A proline lay in a loop at the heart of this site, offering a small nonpolar ring beside exposed backbone groups. On one side were strands bearing aromatic and polar side chains, and on the other a helical face of alanines and a glutamate. The target was an antibiotic biosynthesis monooxygenase from Geodermatophilus obscurus, and the binder was a nanobody of 115 residues. Every structure and effect described here came from a predictive model, and binding was never measured.

Target sequence: MSFIQIVEMRSRDIEELEALYEKWERATEGTATLRRSILTRDRSDPHQVTVIAFFDSYEAAMQNSRLPETTALAEKAAALAEGPLAFRDLDVLDEHPGTTRVSP

Starting nanobody: EVQLVESGGGLVQAGESLRLSCAASGSISDFFQIGWYRQPPGKQREGVAAILGSGFTNYAESVKGRFAISKANAKNTVYLQMNSLRPEDTAVYYCKVYSPSGNYWGQGTQVTVSS

In silico complex, binder last:
């Protein structure tokens, strides 16, 4: 069952967070456990940051969470955050591609 | 399954200190984050302080410099030292463990700070 982890945090250091997550993505590129990650900023509260990470399963996400690169990311993100990170572990029940798919 | 029990809450006057404890029924040596959260009267739950598996700590801006989180591994217990308490710190305080086996919440302990 596909799995999504959502990580929420408050931070005033968004550029540093962007660089940190970009570095982590490059460092974990090619690992079979991470399919995609998305870094976002709330439109109404620009210090509210949300990361959405996609995995093939909960087990794949737990393998990723134990990587040294991910452990280092968690510490560095916490240093840029104001307070605890919030984690939501989500099983994907259904997924619809959308009707606006574009082919070249 | 890990059960978490908070204790150490009570009624205090502004400027006083309290120390909250969160005792775990099972081992909490393998965890991603342990945090303290609070729910003020009529408000949503908010994050207060966290300690990561590495020992790194961080704090909400409103409590930085006044609160300190720590963990006693031998006792399977996490603490929140709360100094210079203010009426706005009045809330039910919860501990939460995020680990490979899941997310676990305690039942909460009431802290009331009177002026």
């Amino acid at each position: 069952m596909s799995f999504i982890q959502i990580v929420e945090m408050r931070s005033r250091d968004i550029e540093e967070l962007e660089a940190l997550y970009e570095k982590w993505e490059r460092a974990t590129e090619g690992t079979a456990t991470l399919r995609r990650s998305i870094l976002t900023r709330d439109r109404s509260d620009p210090h509210q940051v949300t990361v959405i990470a996609f995995f093939d399963s909960y087990e794949a996400a737990m393998q990723n969470s134990r990587l040294p690169e991910t452990t280092a990311l968690a510490e560095k993100a916490a240093a840029l955050a104001e307070g605890p990170l919030a984690f939501r572990d989500l099983d994907v029940l259904d997924e619809h591609p959308g009707t606006t798919r574009v082919s070249p | 399954e890990v059960q978490l029990v908070e204790s150490g809450g009570g009624l205090v006057q502004a400027g006083e200190s309290l120390r909250l404890s969160c005792a775990a029924s099972g081992s909490i040596s393998d965890f991603f984050q342990i945090g303290w959260y609070r729910q003020p009267p009529g408000k949503q739950r908010e994050g207060v302080a966290a300690i990561l598996g590495s020992g790194f700590t961080n704090y909400a801006e409103s409590v930085k410099g006044r609160f300190a989180i720590s963990k006693a591994n031998a006792k399977n217990t996490v603490y929140l030292q709360m100094n210079s308490l203010r009426p706005e710190d009045t809330a039910v305080y919860y501990c939460k463990v995020y680990s490979p086996s899941g997310n676990y919440w305690g039942q909460g302990t009431q802290v009331t700070v009177s002026s």

Residues are numbered sequentially along each chain, not by an antibody scheme. The proline, target P84, met binder Q33, Y37 and A50. The binder's CDR2 ran along the helical face at target A74, E75, A78 and A79, while CDR3 reached the strands and target Y58. All mutations were in the binder. Each mutant was made from and compared with the template, the best design up to that point.

## Mutant 1: L52K and Y98H

L52K with Y98H sharply decreased predicted affinity. In CDR2, L52 had rested against target A74 and A78. In CDR3, Y98 had lain against target F87 and D89 and hydrogen-bonded to Q5 and D89. The mutant could not be placed reliably, but a charge beside alanines or the shorter reach of histidine could have been responsible.

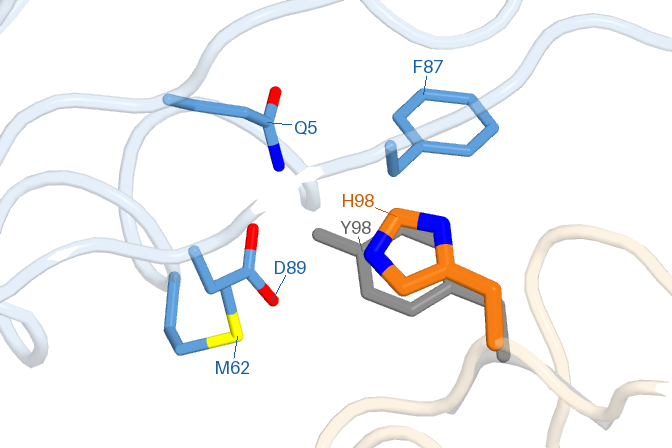
Binder Y98H near target Q5, M62, F87 and D89, with the old side chain gray, the new one orange and target residues blue. In every panel, a dashed line is a polar contact in that particular model; a bond that most other predictions lack is treated as absent in the text.

## Mutant 2: A50V and Y98I

The mutant carrying A50V and Y98I was far less likely to bind, by the model, and its position was uncertain. Valine added bulk where A50 of CDR2 already touched target P84. Isoleucine remained hydrophobic but had neither the flat ring nor the hydroxyl of Y98, so either mutation might have spoiled the fit.

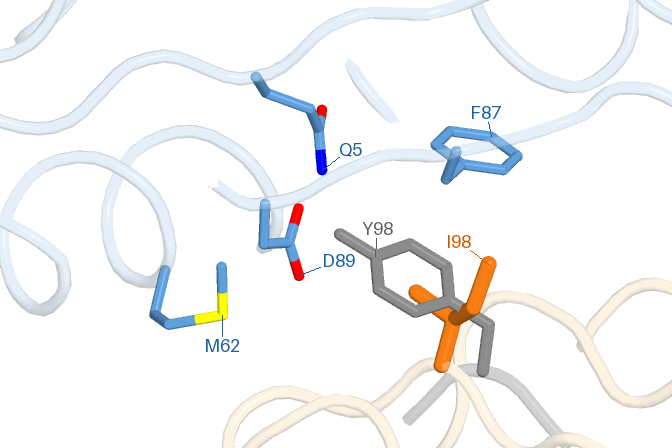
Binder Y98I with target Q5, M62, F87 and D89.

## Mutant 3: Q33L and F56N

Q33L and F56N together decreased predicted affinity. Q33, in CDR1, had touched target P84 and F87 and hydrogen-bonded to the backbone of L85; leucine kept only the F87 contact. F56, in CDR2, had covered target E75, A78 and A79, whereas asparagine just grazed E75. Binder Y37 also shifted from target P84 to A86. Lost polar and nonpolar contacts may both have mattered.

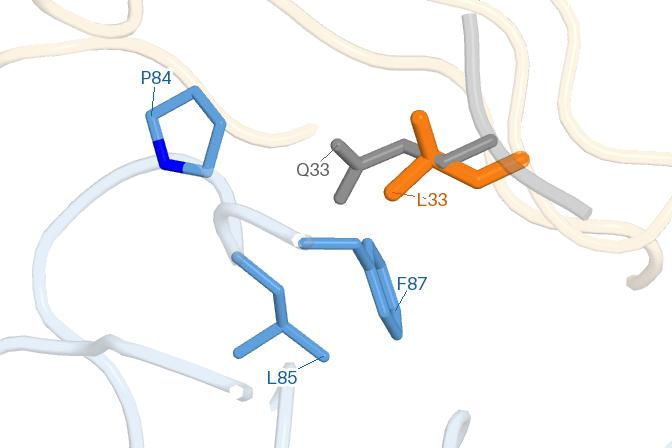
Binder Q33L with target P84, L85 and F87.

## Mutant 4: F32Y and Q33F

With F32Y and Q33F, predicted affinity fell steeply, and no dependable binding geometry emerged. Tyrosine added a hydroxyl to a CDR1 ring that had leaned on target M62 and S65. Phenylalanine at 33 was the more drastic change, since it replaced a slender amide with a ring unable to hydrogen-bond to the target's L85 backbone.

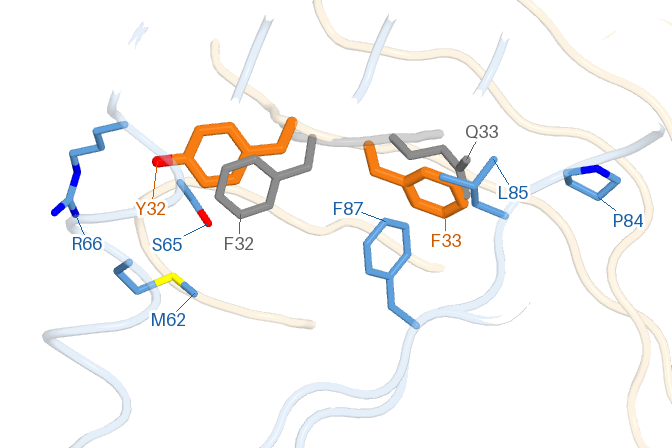
Binder Q33F and F32Y with target M62, S65, R66, P84, L85 and F87.

## Mutant 5: F56Y and G102N

F56Y with G102N left predicted affinity essentially unchanged, and the template was kept. Tyrosine covered target E75, A78 and A79 as phenylalanine had, its hydroxyl finding no partner. Position 102 in CDR3 made no lasting target contact with either residue.

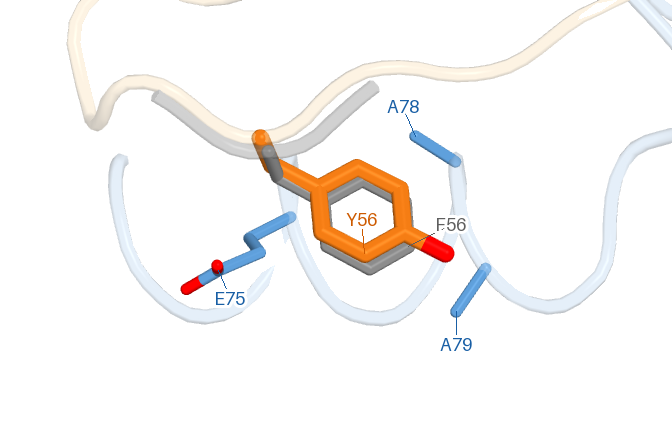
Binder F56Y with target E75, A78 and A79.

## Mutant 6: N58V and Y98L

Combining N58V and Y98L made binding much less likely, by the model. Binder N58, in CDR2, had hydrogen-bonded to the backbone of target A78 and G83. Valine could not do so, nor could leucine replace the bonds from Y98 to target Q5 and D89. The mutant had no trustworthy placement, plausibly because polar anchors had been removed from both sides of the site.

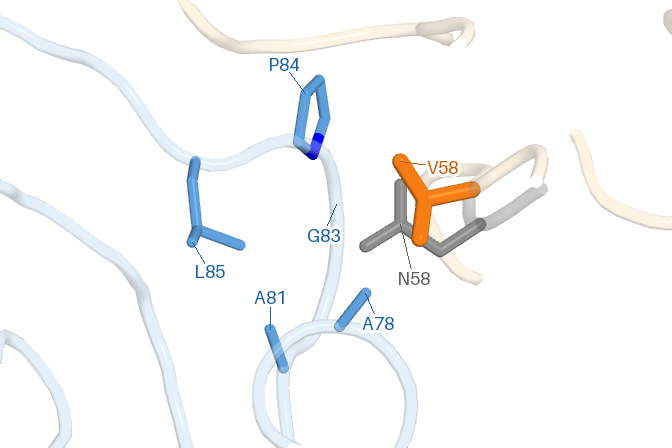
Binder N58V with target A78, A81, G83, P84 and L85.

## Mutant 7: F56R and S99V

For F56R with S99V, predicted affinity stayed about the same. Arginine formed a salt bridge with target E75 and still lay across A78 and A79, probably through its aliphatic stem. In CDR3, valine gave up the faint contact of S99 with target Y58, and binder F32 lost touch with target M62 and S65. The new charge pair brought no net gain, and neither mutation was retained.

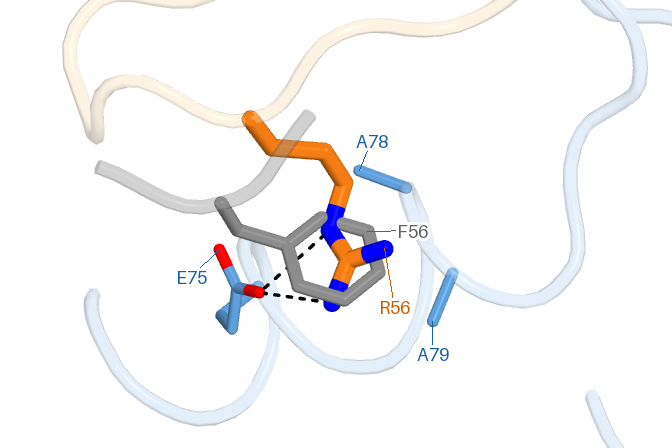
Binder F56R with target E75, A78 and A79.

## Mutant 8: Q33V and F56R

Pairing Q33V with F56R produced a large decrease in predicted affinity and left the binding mode unresolved. Because R56 had been tolerated in mutant 7, valine was the likelier cause. Short, branched and nonpolar, it could not reproduce the glutamine's hydrogen bond to the backbone of target L85.

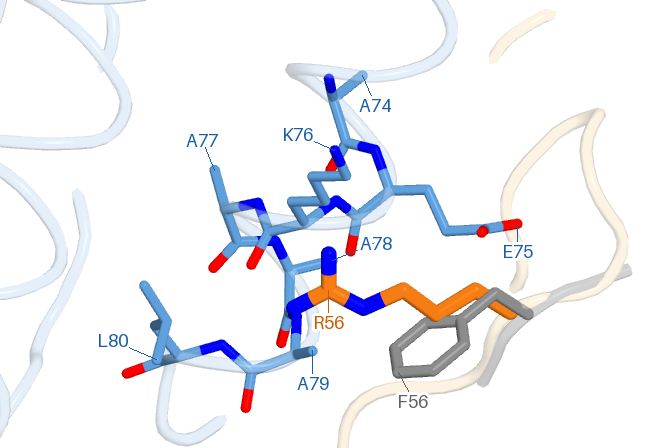
Binder F56R, with the mutant laid onto the template's pose, beside target residues A74 through L80.

## Mutant 9: L52I and S101G

L52I with S101G increased predicted affinity, and this mutant became the template. Isoleucine kept the contact with target A78 and exchanged A74 for E75, while binder S54 lost its hydrogen bond to E75. In CDR3, S101 had made no stable contact, but G101 took over from binder P100 a backbone hydrogen bond to target Y58. A better fit on the helix or a more pliable loop could have explained the gain.

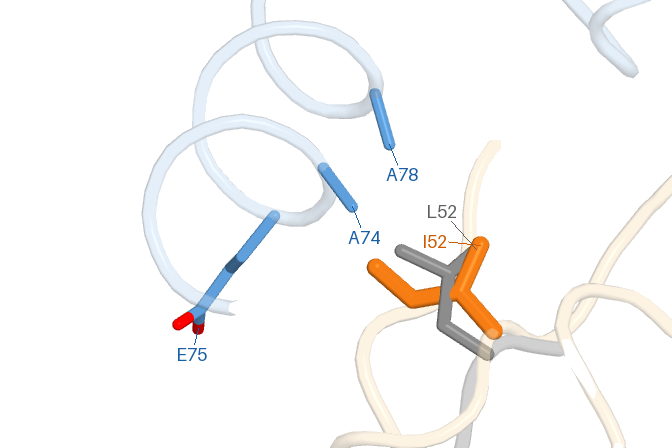
Binder L52I with target A74, E75 and A78.

## Mutant 10: Y98F and G101I

Predicted affinity dropped greatly with Y98F and G101I. Phenylalanine still lay against target F87 and D89 but lacked the hydrogen bonds to Q5 and D89. I101 only brushed target Y58, whose hydrogen bond returned to the backbone of binder P100. The missing hydroxyl was a likely cause, although replacing glycine with a branched residue might also have strained the loop.

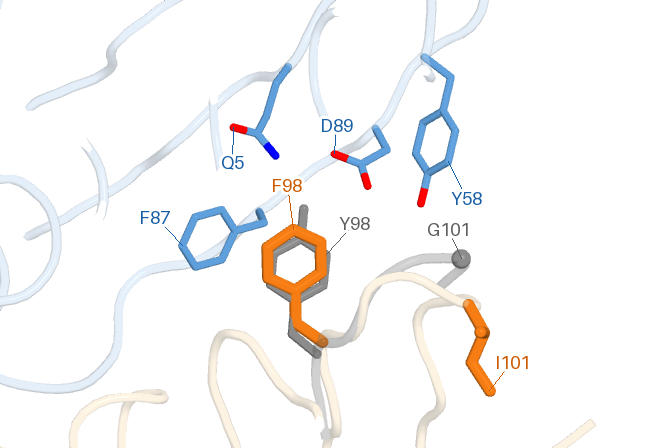
Binder Y98F and G101I with target Q5, Y58, F87 and D89.

## Mutant 11: G53S and F56Y

The G53S and F56Y mutant was about as likely to bind as the template, by the model, and was not carried forward. Position 53 in CDR2 stayed clear of the target, and Y56 again covered target E75, A78 and A79. The hydrogen bond to target Y58 moved from binder G101 to P100, suggesting that its exact source mattered little.

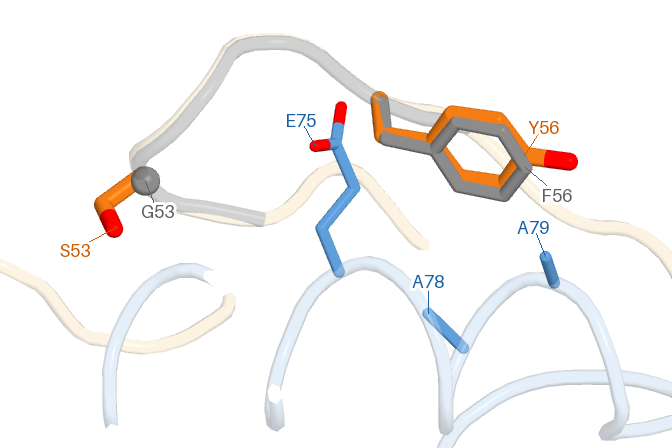
Binder F56Y and G53S with target E75, A78 and A79.

## Mutant 12: Q33V and N58L

Q33V with N58L severely decreased predicted affinity, and the model found no convincing complex. Both mutations replaced an amide with hydrocarbon, removing the groups that had bonded to the backbone of target L85, A78 and G83. Burying polar backbone without a partner is generally costly, which may have been the problem here.

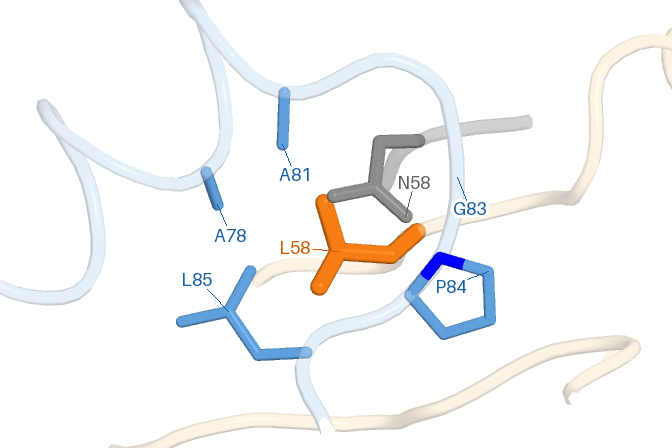
Binder N58L with target A78, A81, G83, P84 and L85.

## Mutant 13: F32T and Y59R

Introducing F32T and Y59R had no clear effect on predicted affinity, so the template stood. Threonine gave up target M62 and S65 and touched F87 instead, while binder P100 picked up M62. Position 59 in CDR2 kept its hydrogen bond with target G83. That bond joined backbone to backbone, which probably explained why so different a side chain was tolerated.

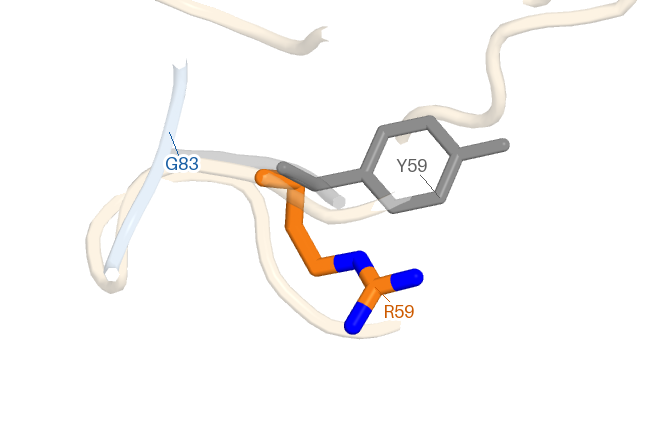
Binder Y59R with target G83.

## Mutant 14: F32L and G101S

By the model, F32L with G101S was less likely to bind. Leucine made only glancing contact with target M62 and S65, and the restored S101 lacked the glycine's hydrogen bond to target Y58. Since mutant 13 had tolerated the loss of the F32 ring, the result hinted that glycine at 101 was useful, though a cost specific to leucine remained possible.

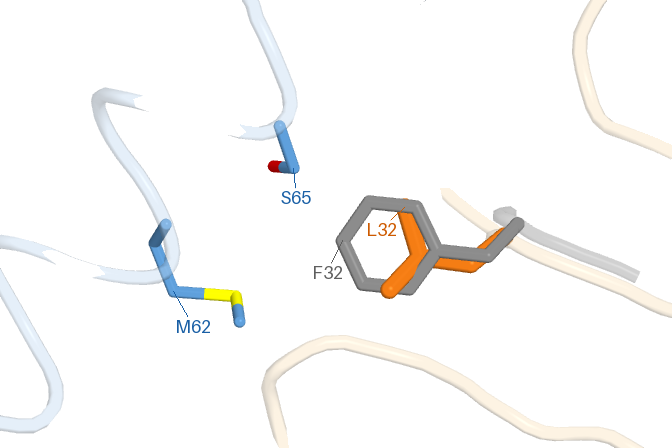
Binder F32L with target M62 and S65.

## Mutant 15: Q33Y and F56D

A large fall in predicted affinity followed Q33Y and F56D, with no reliable structure for the complex. Tyrosine could form hydrogen bonds, but was probably too bulky to stand in for glutamine against target P84, L85 and F87. Aspartate withdrew the nonpolar cover from target A78 and A79 and put a negative charge near E75.

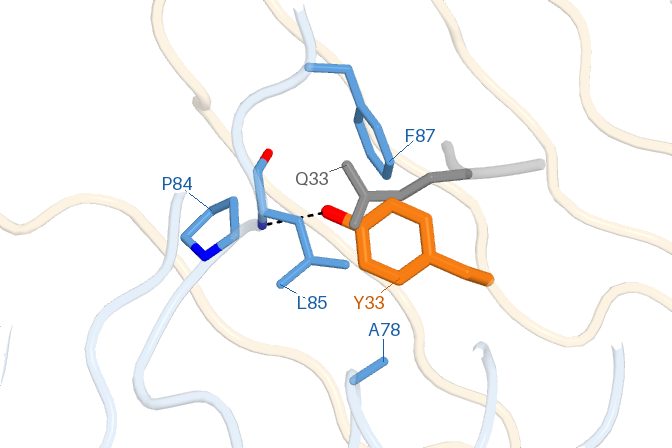
Binder Q33Y with target A78, P84, L85 and F87.

## Mutant 16: Q33L and N58H

Q33L and N58H yielded a mutant that the model judged far less likely to bind and could not position securely. Leucine again removed the group that bonded to the target's L85 backbone. Histidine was polar, but its ring may not have matched the geometry with which asparagine reached the backbone of target A78 and G83.

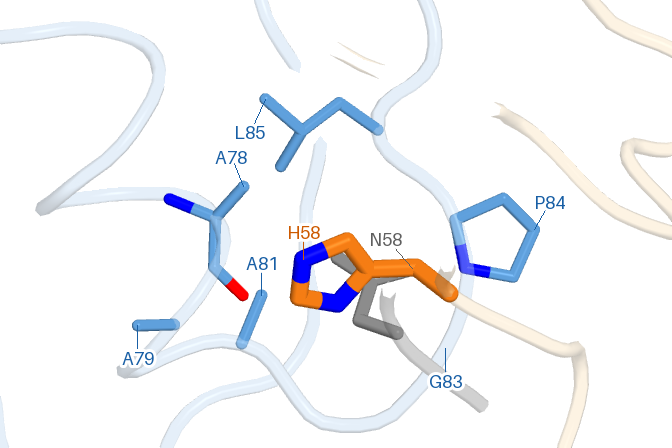
Binder N58H with target A78, A79, A81, G83, P84 and L85.

## Mutant 17: F32L and S54N

F32L together with S54N lowered predicted affinity. Leucine left target M62 and S65 for F87. In CDR2, S54 had scarcely reached target E75; N54 bonded to it through its own backbone, but binder I52 lost its E75 contact. Binder G101 switched its hydrogen bond from target Y58 to D89. These exchanges offered no clear explanation, although F32L was shared with mutant 14.

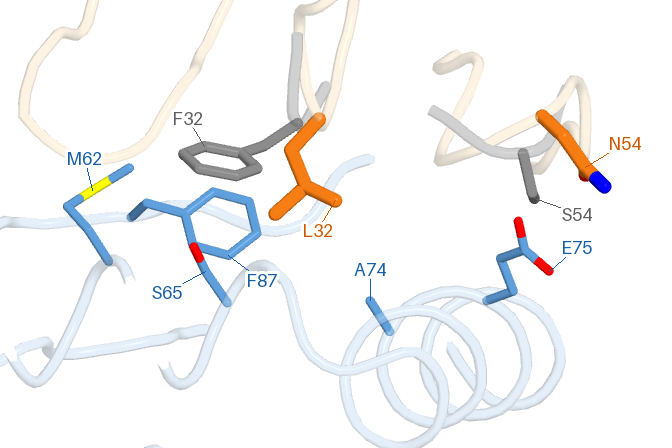
Binder F32L and S54N with target M62, S65, A74, E75 and F87.

## Mutant 18: F32Q and F56I

With F32Q and F56I, predicted affinity increased, and both mutations entered the template. Glutamine left target M62 and S65 and only skimmed F87, while isoleucine preserved the contacts with E75, A78 and A79. Binder S54 settled against target E75, binder N58 gained target A81, and the bond to target Y58 passed back to P100. The smaller residue at 56 may have let CDR2 sit closer, but neither mutation was tested alone.

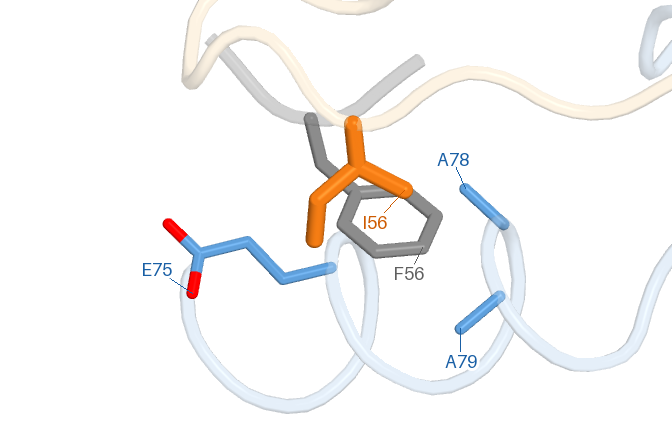
Binder F56I with target E75, A78 and A79.

## Mutant 19: A50G and P100F

A50G with P100F raised predicted affinity, and the pair was kept. P100 had touched target M62 and bonded through its backbone to target Y58. Phenylalanine lost that bond but spread across target F3, Y58, A61, M62 and S65. Glycine at 50 loosened the contact with target P84, and binder N58 lost its bond to G83. Filling a largely nonpolar patch with an aromatic ring probably outweighed these losses, although A50G may have contributed.

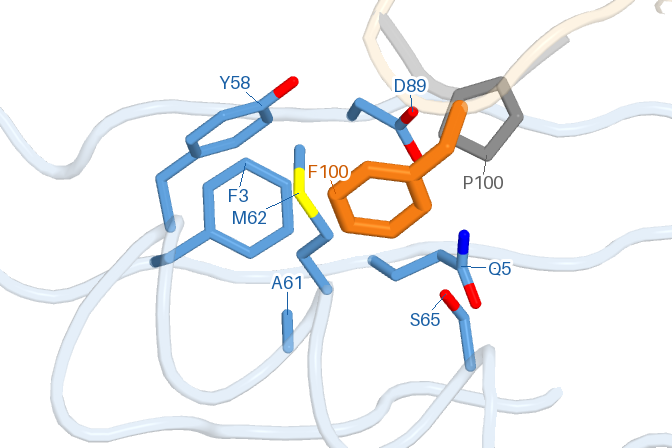
Binder P100F with target F3, Q5, Y58, A61, M62, S65 and D89.

## What the predictions favored

Mutant 19 was the best design overall, carrying F32Q, A50G, L52I, F56I, P100F and S101G. Its interface was modelled with confidence, and its predicted affinity was far higher than that of the starting nanobody.

Final nanobody: EVQLVESGGGLVQAGESLRLSCAASGSISDFQQIGWYRQPPGKQREGVAGIIGSGITNYAESVKGRFAISKANAKNTVYLQMNSLRPEDTAVYYCKVYSFGGNYWGQGTQVTVSS

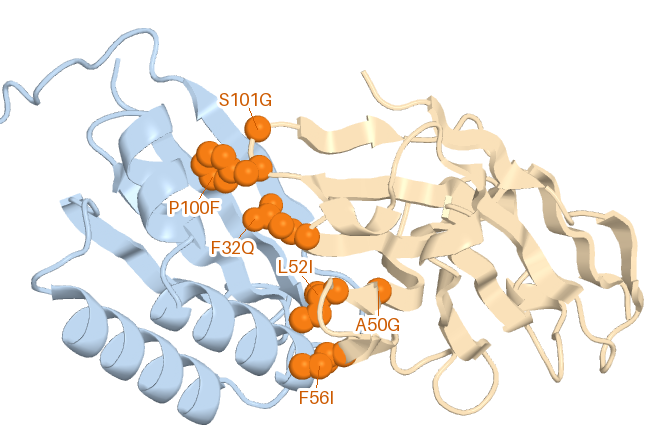
The final complex, with the target pale blue, the binder pale orange and the side chains that differ from the start as orange spheres.

The predictions favored keeping the binder's polar anchors: Q33 for the backbone of target L85, N58 for the backbone of target A78, and Y98 for target Q5 and D89, with its ring against F87. Every mutant that altered one of these lost predicted affinity, although each also carried another mutation.

Around those anchors, the model favored nonpolar side chains of suitable shape. Isoleucines at binder 52 and 56 suited the helical face at target E75, A78 and A79, and phenylalanine at 100 suited the patch around target F3, Y58 and M62. Small residues fitted at binder 50, beside target P84, and at 101. Position 32 needed no ring, and 59 contributed through its backbone.

The predictions argued against replacing the anchoring amides with hydrocarbons or rings, or removing the Y98 hydroxyl. More tentatively, they disfavored leucine at 32, lysine at 52, and short polar or acidic residues at 56, where the target's alanines appeared to need nonpolar cover.